Student: The target is RelE, the toxin of a bacterial toxin–antitoxin addiction module. Its sequence is: MRIYSKSTLIEFWKKNPKSEKQLRAFYSIIKNTEFKNSNEVIALFNTADVVKDGKIIFNICRNDFRLIVKFNYQKHAAFIRFIGTHKEYDKLNIESL

The binder is a nanobody, starting from: EVQLLESGGGEVQPGGSLRLSCAASGFTISNDIMSWYRQAPGKQREWVSTIWPDGTPYYAESVKGRFTISRDNAKNTLYLQMSSLRAEDTAVYYCARYGLGPGSQMGFIEGVVWGQGTLVTVKP

Where does it sit?

Tutor: On a largely helical face, where the target's hydrophobic Phe26, Ile29, Leu44, Phe45, Phe58 and Ile60 lie among polar residues such as Lys21, Gln22 and Asn46. Numbering runs sequentially along each chain, without an antibody scheme. Every structure and binding effect here is inferred by computation, not observed.

Student: In CDR2, Trp52 hydrogen-bonds to the target's Ala43 backbone and rests against Asn46, while Gln105 in CDR3 has no steady contact. Good or bad for binding: Trp52→His with Gln105→Thr?

Tutor: Good, as predicted, and this variant becomes the incumbent, the design that further changes build on. His52 keeps both contacts and adds a hydrogen bond to target Asn46; Thr105 only grazes target Arg62. Histidine's two ring nitrogens probably suit this polar edge, though the paired changes prevent assigning credit.

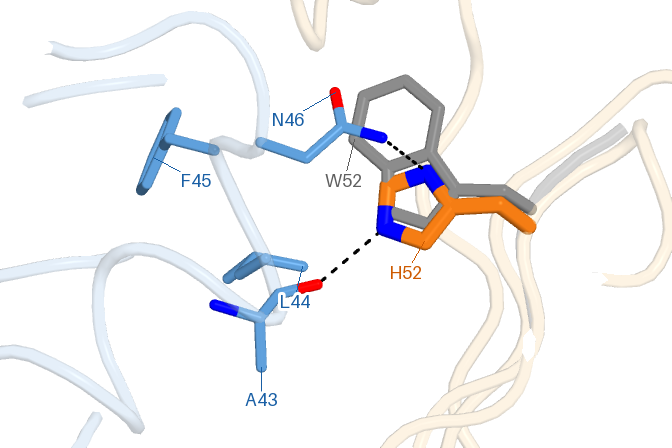
Trp52→His, with the old side chain gray, the new one orange, and target Ala43, Leu44, Phe45 and Asn46 blue. Only one of the repeated predictions is pictured each time, with dashes for its possible hydrogen bonds; some don't hold up in repeat predictions, and the text doesn't count them.

Student: Neither Gly99 nor Gly101 in CDR3 steadily touches the target. Do Gly99→Lys and Gly101→Pro make the binder stick better?

Tutor: Yes, predicted binding improves, and both carry forward. Pro101 brushes target Gln22, and Lys99 sits near target Lys21, a normally unfavorable pairing of like charges. Meanwhile, binder Phe108 gains target Phe26 and Phe58. Replacing two flexible glycines may steady the loop and seat that ring.

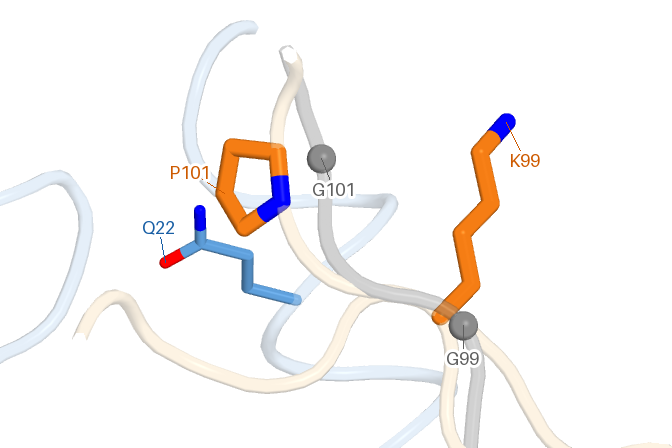
Gly99→Lys and Gly101→Pro, with target Gln22.

Student: Binder His52 bonds to target Ala43 and Asn46, and CDR3's Ile109 nestles against target Ile29, Leu44 and Phe45. Verdict on His52→Ile with Ile109→Val?

Tutor: Strongly detrimental in the prediction. No reliable pose emerges, so new contacts cannot be read. Isoleucine's side chain cannot make histidine's hydrogen bonds, and valine fills less space; either could contribute.

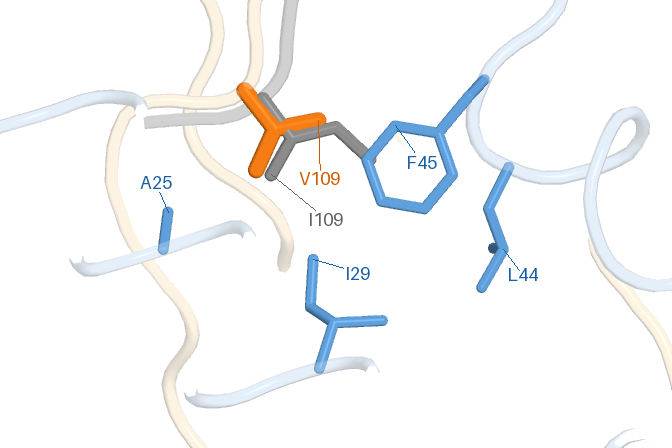
Ile109→Val, with target Ala25, Ile29, Leu44 and Phe45.

Student: Thr50 in CDR2 grazes target Ala43, and Glu110 in CDR3 lies against target Lys21 and Gln22. Good or bad: Thr50→Ile with Glu110→Phe?

Tutor: Bad for predicted binding. Ile50 meets target Ala43 and Leu44, and Phe110 keeps glutamate's neighbors. However, binder His52 loses its bond to Asn46, and binder Phe108 loses Gln22 and Phe26. The extra bulk may unsettle nearby side chains.

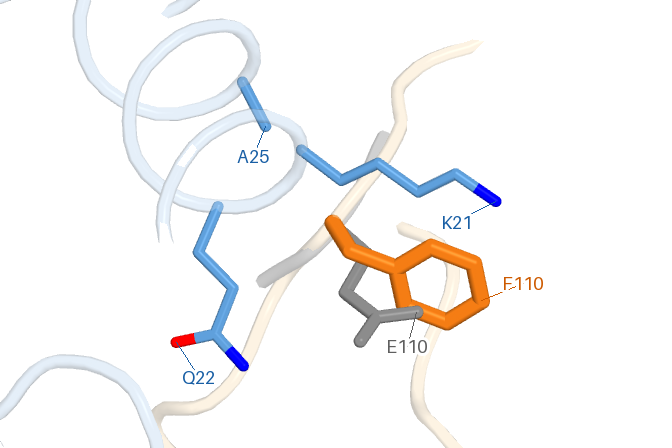
Glu110→Phe, with target Lys21, Gln22 and Ala25.

Student: The incumbent's Ile109 covers the hydrophobic patch around target Ile29, and its Glu110 flanks target Lys21. Do Ile109→Ala and Glu110→Lys improve binding?

Tutor: No, they make computed binding far worse, leaving no trustworthy pose. Plausibly, alanine uncovers the patch while lysine brings a positive charge toward another.

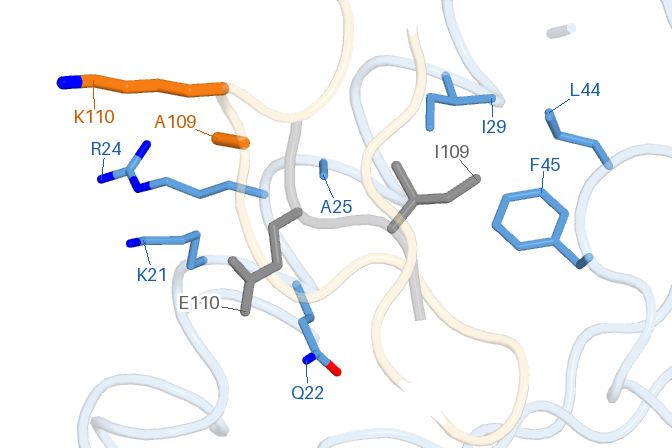
Ile109→Ala and Glu110→Lys laid onto the incumbent's pose, with target Lys21, Gln22, Ile29, Leu44 and Phe45.

Student: Binder Phe108 touches target Gln22, Phe26, Phe45, Phe58 and Ile60, next to binder Ile109 on its patch. Verdict on Phe108→Leu with Ile109→Thr?

Tutor: Detrimental, the model says. The pose shifts: Leu108 moves to target Ile29, Thr109 moves to target Lys21, and binder Glu110 leaves Gln22. Binder Met106 takes over the three target phenylalanines, apparently without making up for the smaller, less hydrophobic pair.

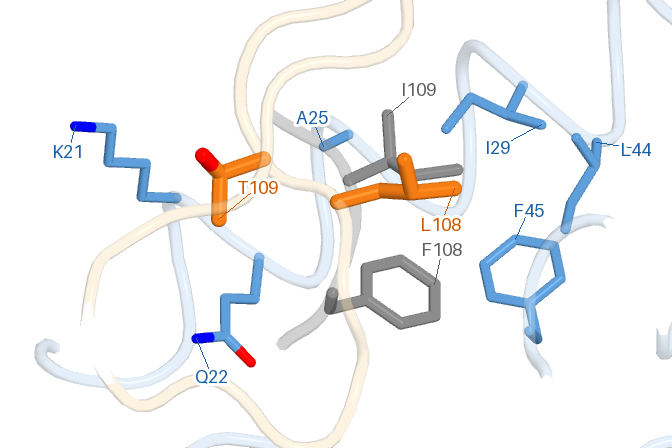
Phe108→Leu and Ile109→Thr, with the old binder laid onto the new pose beside target Lys21, Ile29, Leu44 and Phe45.

Student: Ile33 in CDR1 skims target Leu44, and Tyr58 in CDR2 rests on target Ala43. Good or bad: Ile33→Asn with Tyr58→Phe?

Tutor: Bad, by a large predicted margin. Asn33 hydrogen-bonds to the target's Leu44 backbone and Phe58 stays on Ala43, while binder Ile109 loses Leu44. These modest differences do not explain so large a drop.

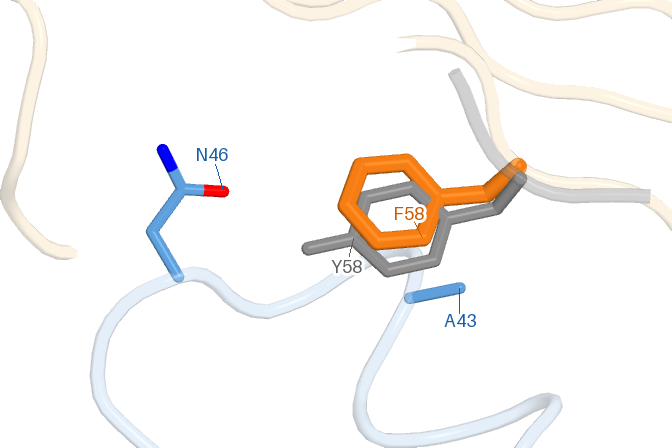
Tyr58→Phe, with target Ala43 and Asn46.

Student: Ser35 in CDR1 just reaches target Leu44, and binder Glu110 contacts Lys21 and Gln22. Do Ser35→Pro and Glu110→Asp make it stick better?

Tutor: No, predicted binding stays roughly where it was, and the incumbent remains. Binder Pro35, Trp47 and Thr50 settle against Leu44, and the Thr105 backbone bonds to target Asn46. But the shorter Asp110 keeps only Lys21, binder His52 loses its Asn46 bond, and binder Ile109 loses Leu44. Gains and losses may cancel.

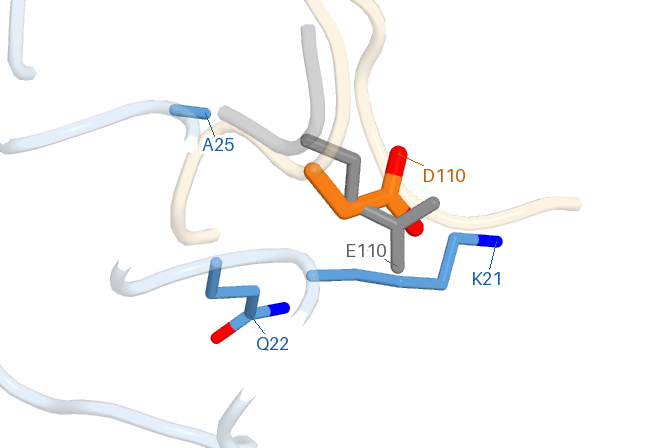
Glu110→Asp, with target Lys21, Gln22 and Ala25.

Student: Binder His52 bonds to Ala43 and Asn46, and Phe108 sits among the target's phenylalanines. Verdict on His52→Leu with Phe108→Leu?

Tutor: Severely detrimental, as modelled. Leu52 merely brushes its former partners. Leu108 touches target Gln22, Cys61 and Arg62, away from the aromatic cluster, and binder Glu110 loses Gln22. Two anchors seem to be weakened together.

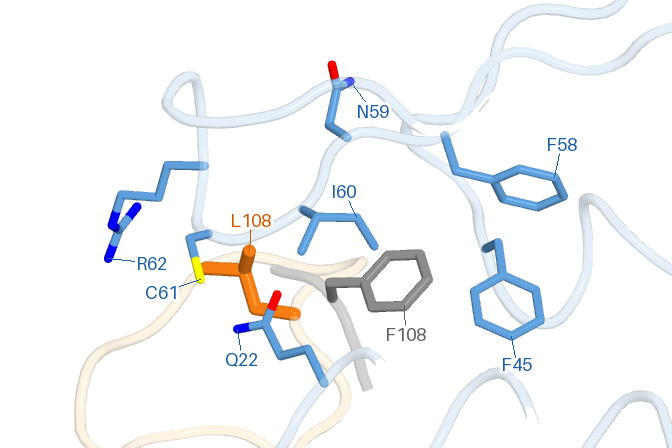
Phe108→Leu, with target Gln22, Phe45, Phe58, Ile60, Cys61 and Arg62.

Student: With binder Thr50 grazing Ala43 and Phe108 in that cluster, is Thr50→Leu with Phe108→Val good or bad?

Tutor: Bad, by prediction. Leu50 contacts target Ala43 and Leu44, and binder Ile33 and Val112 gain hydrophobic contacts. Yet Val108 retains only Gln22, binder Glu110 loses that residue, and His52 loses its bond to target Asn46. Packing elsewhere apparently cannot replace these interactions.

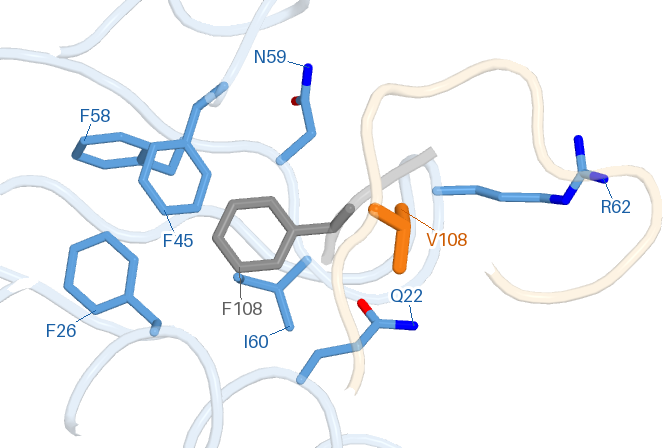
Phe108→Val, with target Gln22, Phe26, Phe45, Phe58 and Ile60.

Student: Gly111 in CDR3 lightly touches target Ala25. Does Gly111→Pro help, together with Phe108→Gly at the aromatic cluster?

Tutor: No, binding is expected to be far worse. The pose shifts and neither new residue holds a steady contact. Binder Ile109 and Glu110 also lose Leu44 and Gln22, respectively. Glycine offers the cluster no side chain, and proline may distort the loop.

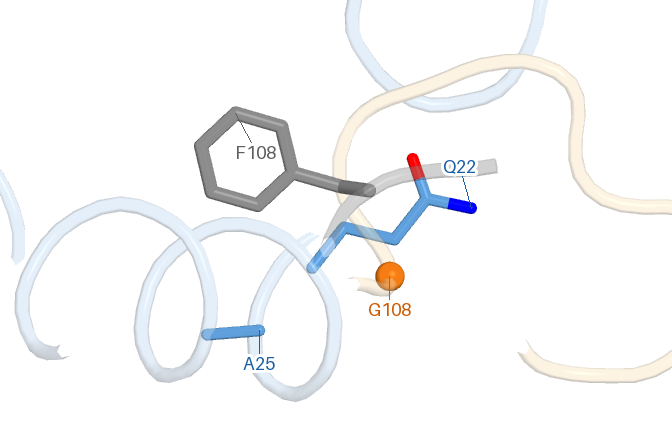
Phe108→Gly, with the old binder laid onto the new pose beside target Gln22 and Ala25.

Student: In CDR3, Tyr98 leans on target Ile29 and Leu44, and Met106 skims target Asn46 and Thr47. Verdict on Tyr98→Phe with Met106→Pro?

Tutor: Beneficial in the prediction, making this the incumbent. Phe98 keeps both partners, Pro106 grazes Thr47, and binder Trp114 gains target Thr33. Shedding a hydroxyl beside hydrophobic residues may help, as may a stiffer loop.

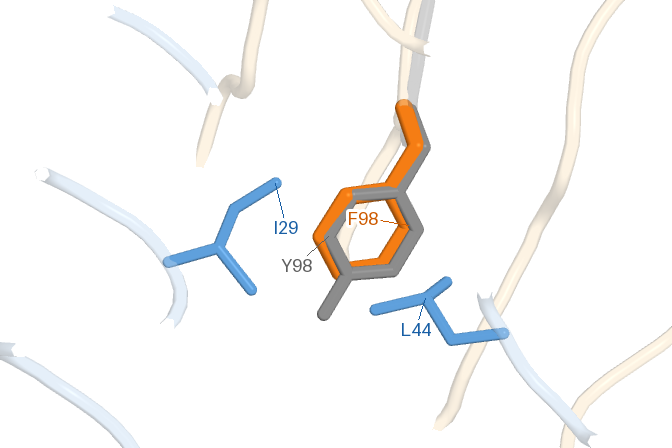
Tyr98→Phe, with target Ile29 and Leu44.

Student: From there, with Phe98 on target Ile29 and Leu44 and Pro106 near target Thr47, do Phe98→Met and Pro106→His strengthen binding?

Tutor: Yes, computed binding improves, and both enter the incumbent. Met98 keeps only Ile29, His106 still just brushes Thr47, and binder Trp114 leaves Thr33. The contacts do not account for the gain, though position 98 evidently needs no ring.

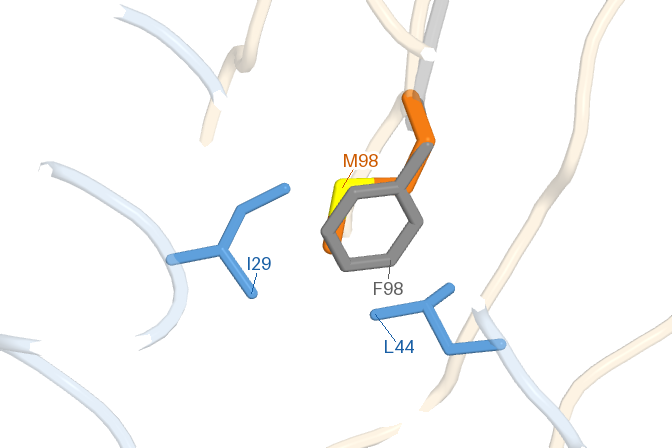
Phe98→Met, with target Ile29 and Leu44.

Student: Binder Ser35 skims Leu44, and His52 holds its bonds to target Ala43 and Asn46. Good or bad: Ser35→Trp with His52→Asn?

Tutor: Very bad, as predicted. Trp35 reaches target Thr33 and Leu44, and the framework gains contacts with target Ile29 and Asn32. But Asn52 has no steady partner, and binder Tyr37 loses Thr33. Asparagine may be too short, or tryptophan may crowd the interface.

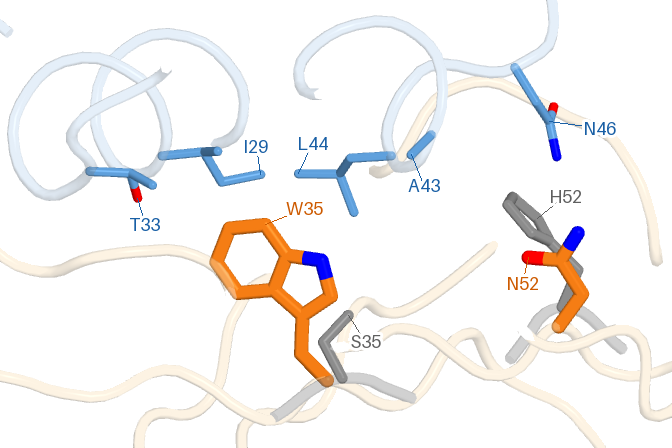
Ser35→Trp and His52→Asn, with target Ile29, Thr33, Ala43, Leu44 and Asn46.

Student: Binder Pro101 brushes Gln22, and Phe108 occupies the target's aromatic cluster. Verdict on Pro101→Gln with Phe108→Ile?

Tutor: Detrimental to modelled binding. Gln101 still grazes Gln22, while Ile108 touches only target Gln22 and Arg62. Binder Thr50 gains Leu44 as Ile109 loses it, and His52's bond to target Asn46 disappears. Hydrophobicity alone seems insufficient at 108; a flat ring's reach probably matters.

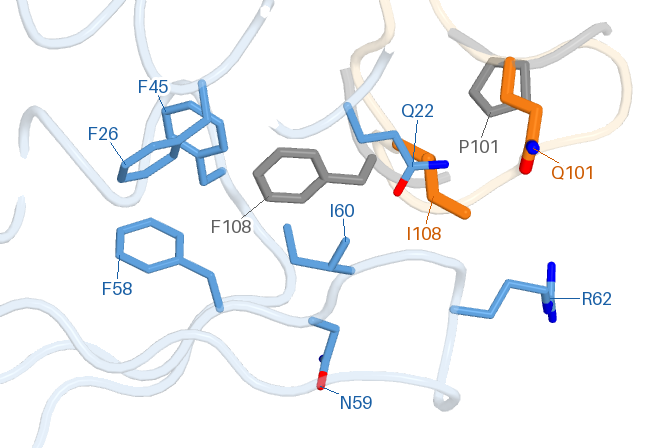
Pro101→Gln and Phe108→Ile, with target Gln22, Phe26, Phe45, Phe58, Ile60 and Arg62.

Student: Met98 rests on target Ile29, and Glu110 on target Lys21 and Gln22. Do Met98→Ile and Glu110→Ser make the binder stick better?

Tutor: No, predicted binding is much worse. Ile98 switches to target Leu44, which binder Ile109 loses. Ser110 keeps only Lys21, and binder Lys99 now lies close to that lysine. Removing the acid may leave their repulsion unbalanced, though branching at 98 could also hurt.

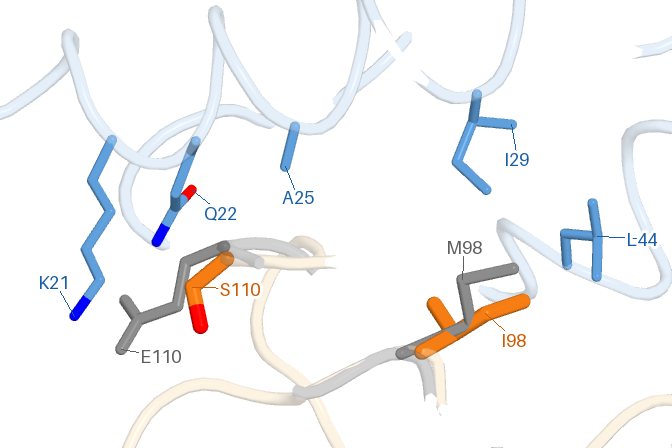
Met98→Ile and Glu110→Ser, with target Lys21, Gln22, Ile29 and Leu44.

Student: Thr50 now skims target Ala43 and Leu44, while His52 bonds to target Ala43 and Asn46. Good or bad: Thr50→Tyr with His52→Trp?

Tutor: Bad, according to the prediction. Tyr50 presses on Ala43 and Leu44, and Trp52 touches Leu44 and Asn46 without either hydrogen bond. Despite some gains elsewhere, binder Phe108 loses Gln22, Phe26 and Phe45. Two large rings may change how the nanobody sits.

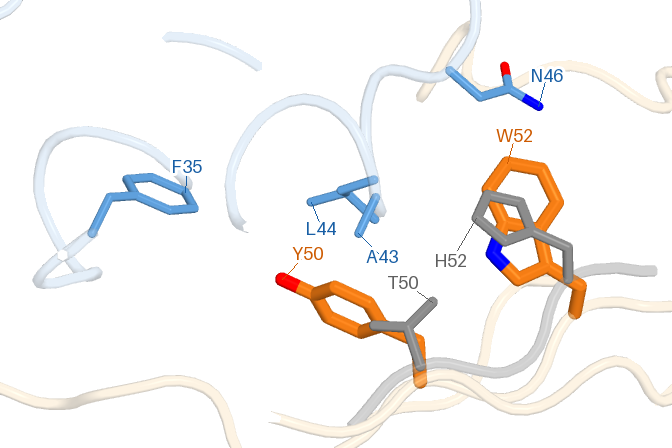
Thr50→Tyr and His52→Trp, with target Phe35, Ala43, Leu44 and Asn46.

Student: Which variant ranks best overall?

Tutor: The one differing from the start by Trp52→His, Tyr98→Met, Gly99→Lys, Gly101→Pro, Gln105→Thr and Met106→His. It is predicted to bind far better, with a confidently modelled interface. Its sequence is: EVQLLESGGGEVQPGGSLRLSCAASGFTISNDIMSWYRQAPGKQREWVSTIHPDGTPYYAESVKGRFTISRDNAKNTLYLQMSSLRAEDTAVYYCARMKLPPGSTHGFIEGVVWGQGTLVTVKP

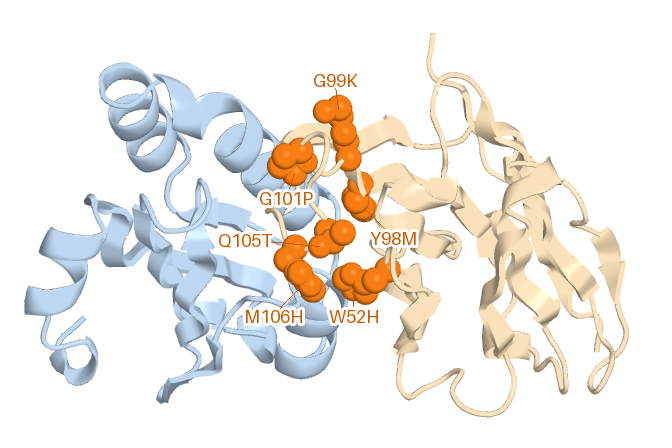
The final complex, with the target pale blue, the binder pale orange, and side chains that differ from the start as orange spheres.

Student: What does this target want from a binder?

Tutor: The changes come in pairs, so single preferences are inferences. In CDR3, the predictions favor phenylalanine at 108 for the target's aromatic cluster, isoleucine at 109 for target Ile29, Leu44 and Phe45, an acid at 110 beside target Lys21, and methionine at 98 against Ile29. In CDR2, they favor histidine at 52, bonding to the target's Ala43 backbone and Asn46, with Tyr58 alongside. The framework contributes too: Tyr37 on target Thr33, Trp47 on target Glu40 and Ala43, and Glu46 in a salt bridge with target Lys36.

They disfavor smaller side chains at 108 or 109, losing the charge at 110, giving up the hydrogen bonds at 52, and added bulk at 50, even when new contacts appear elsewhere.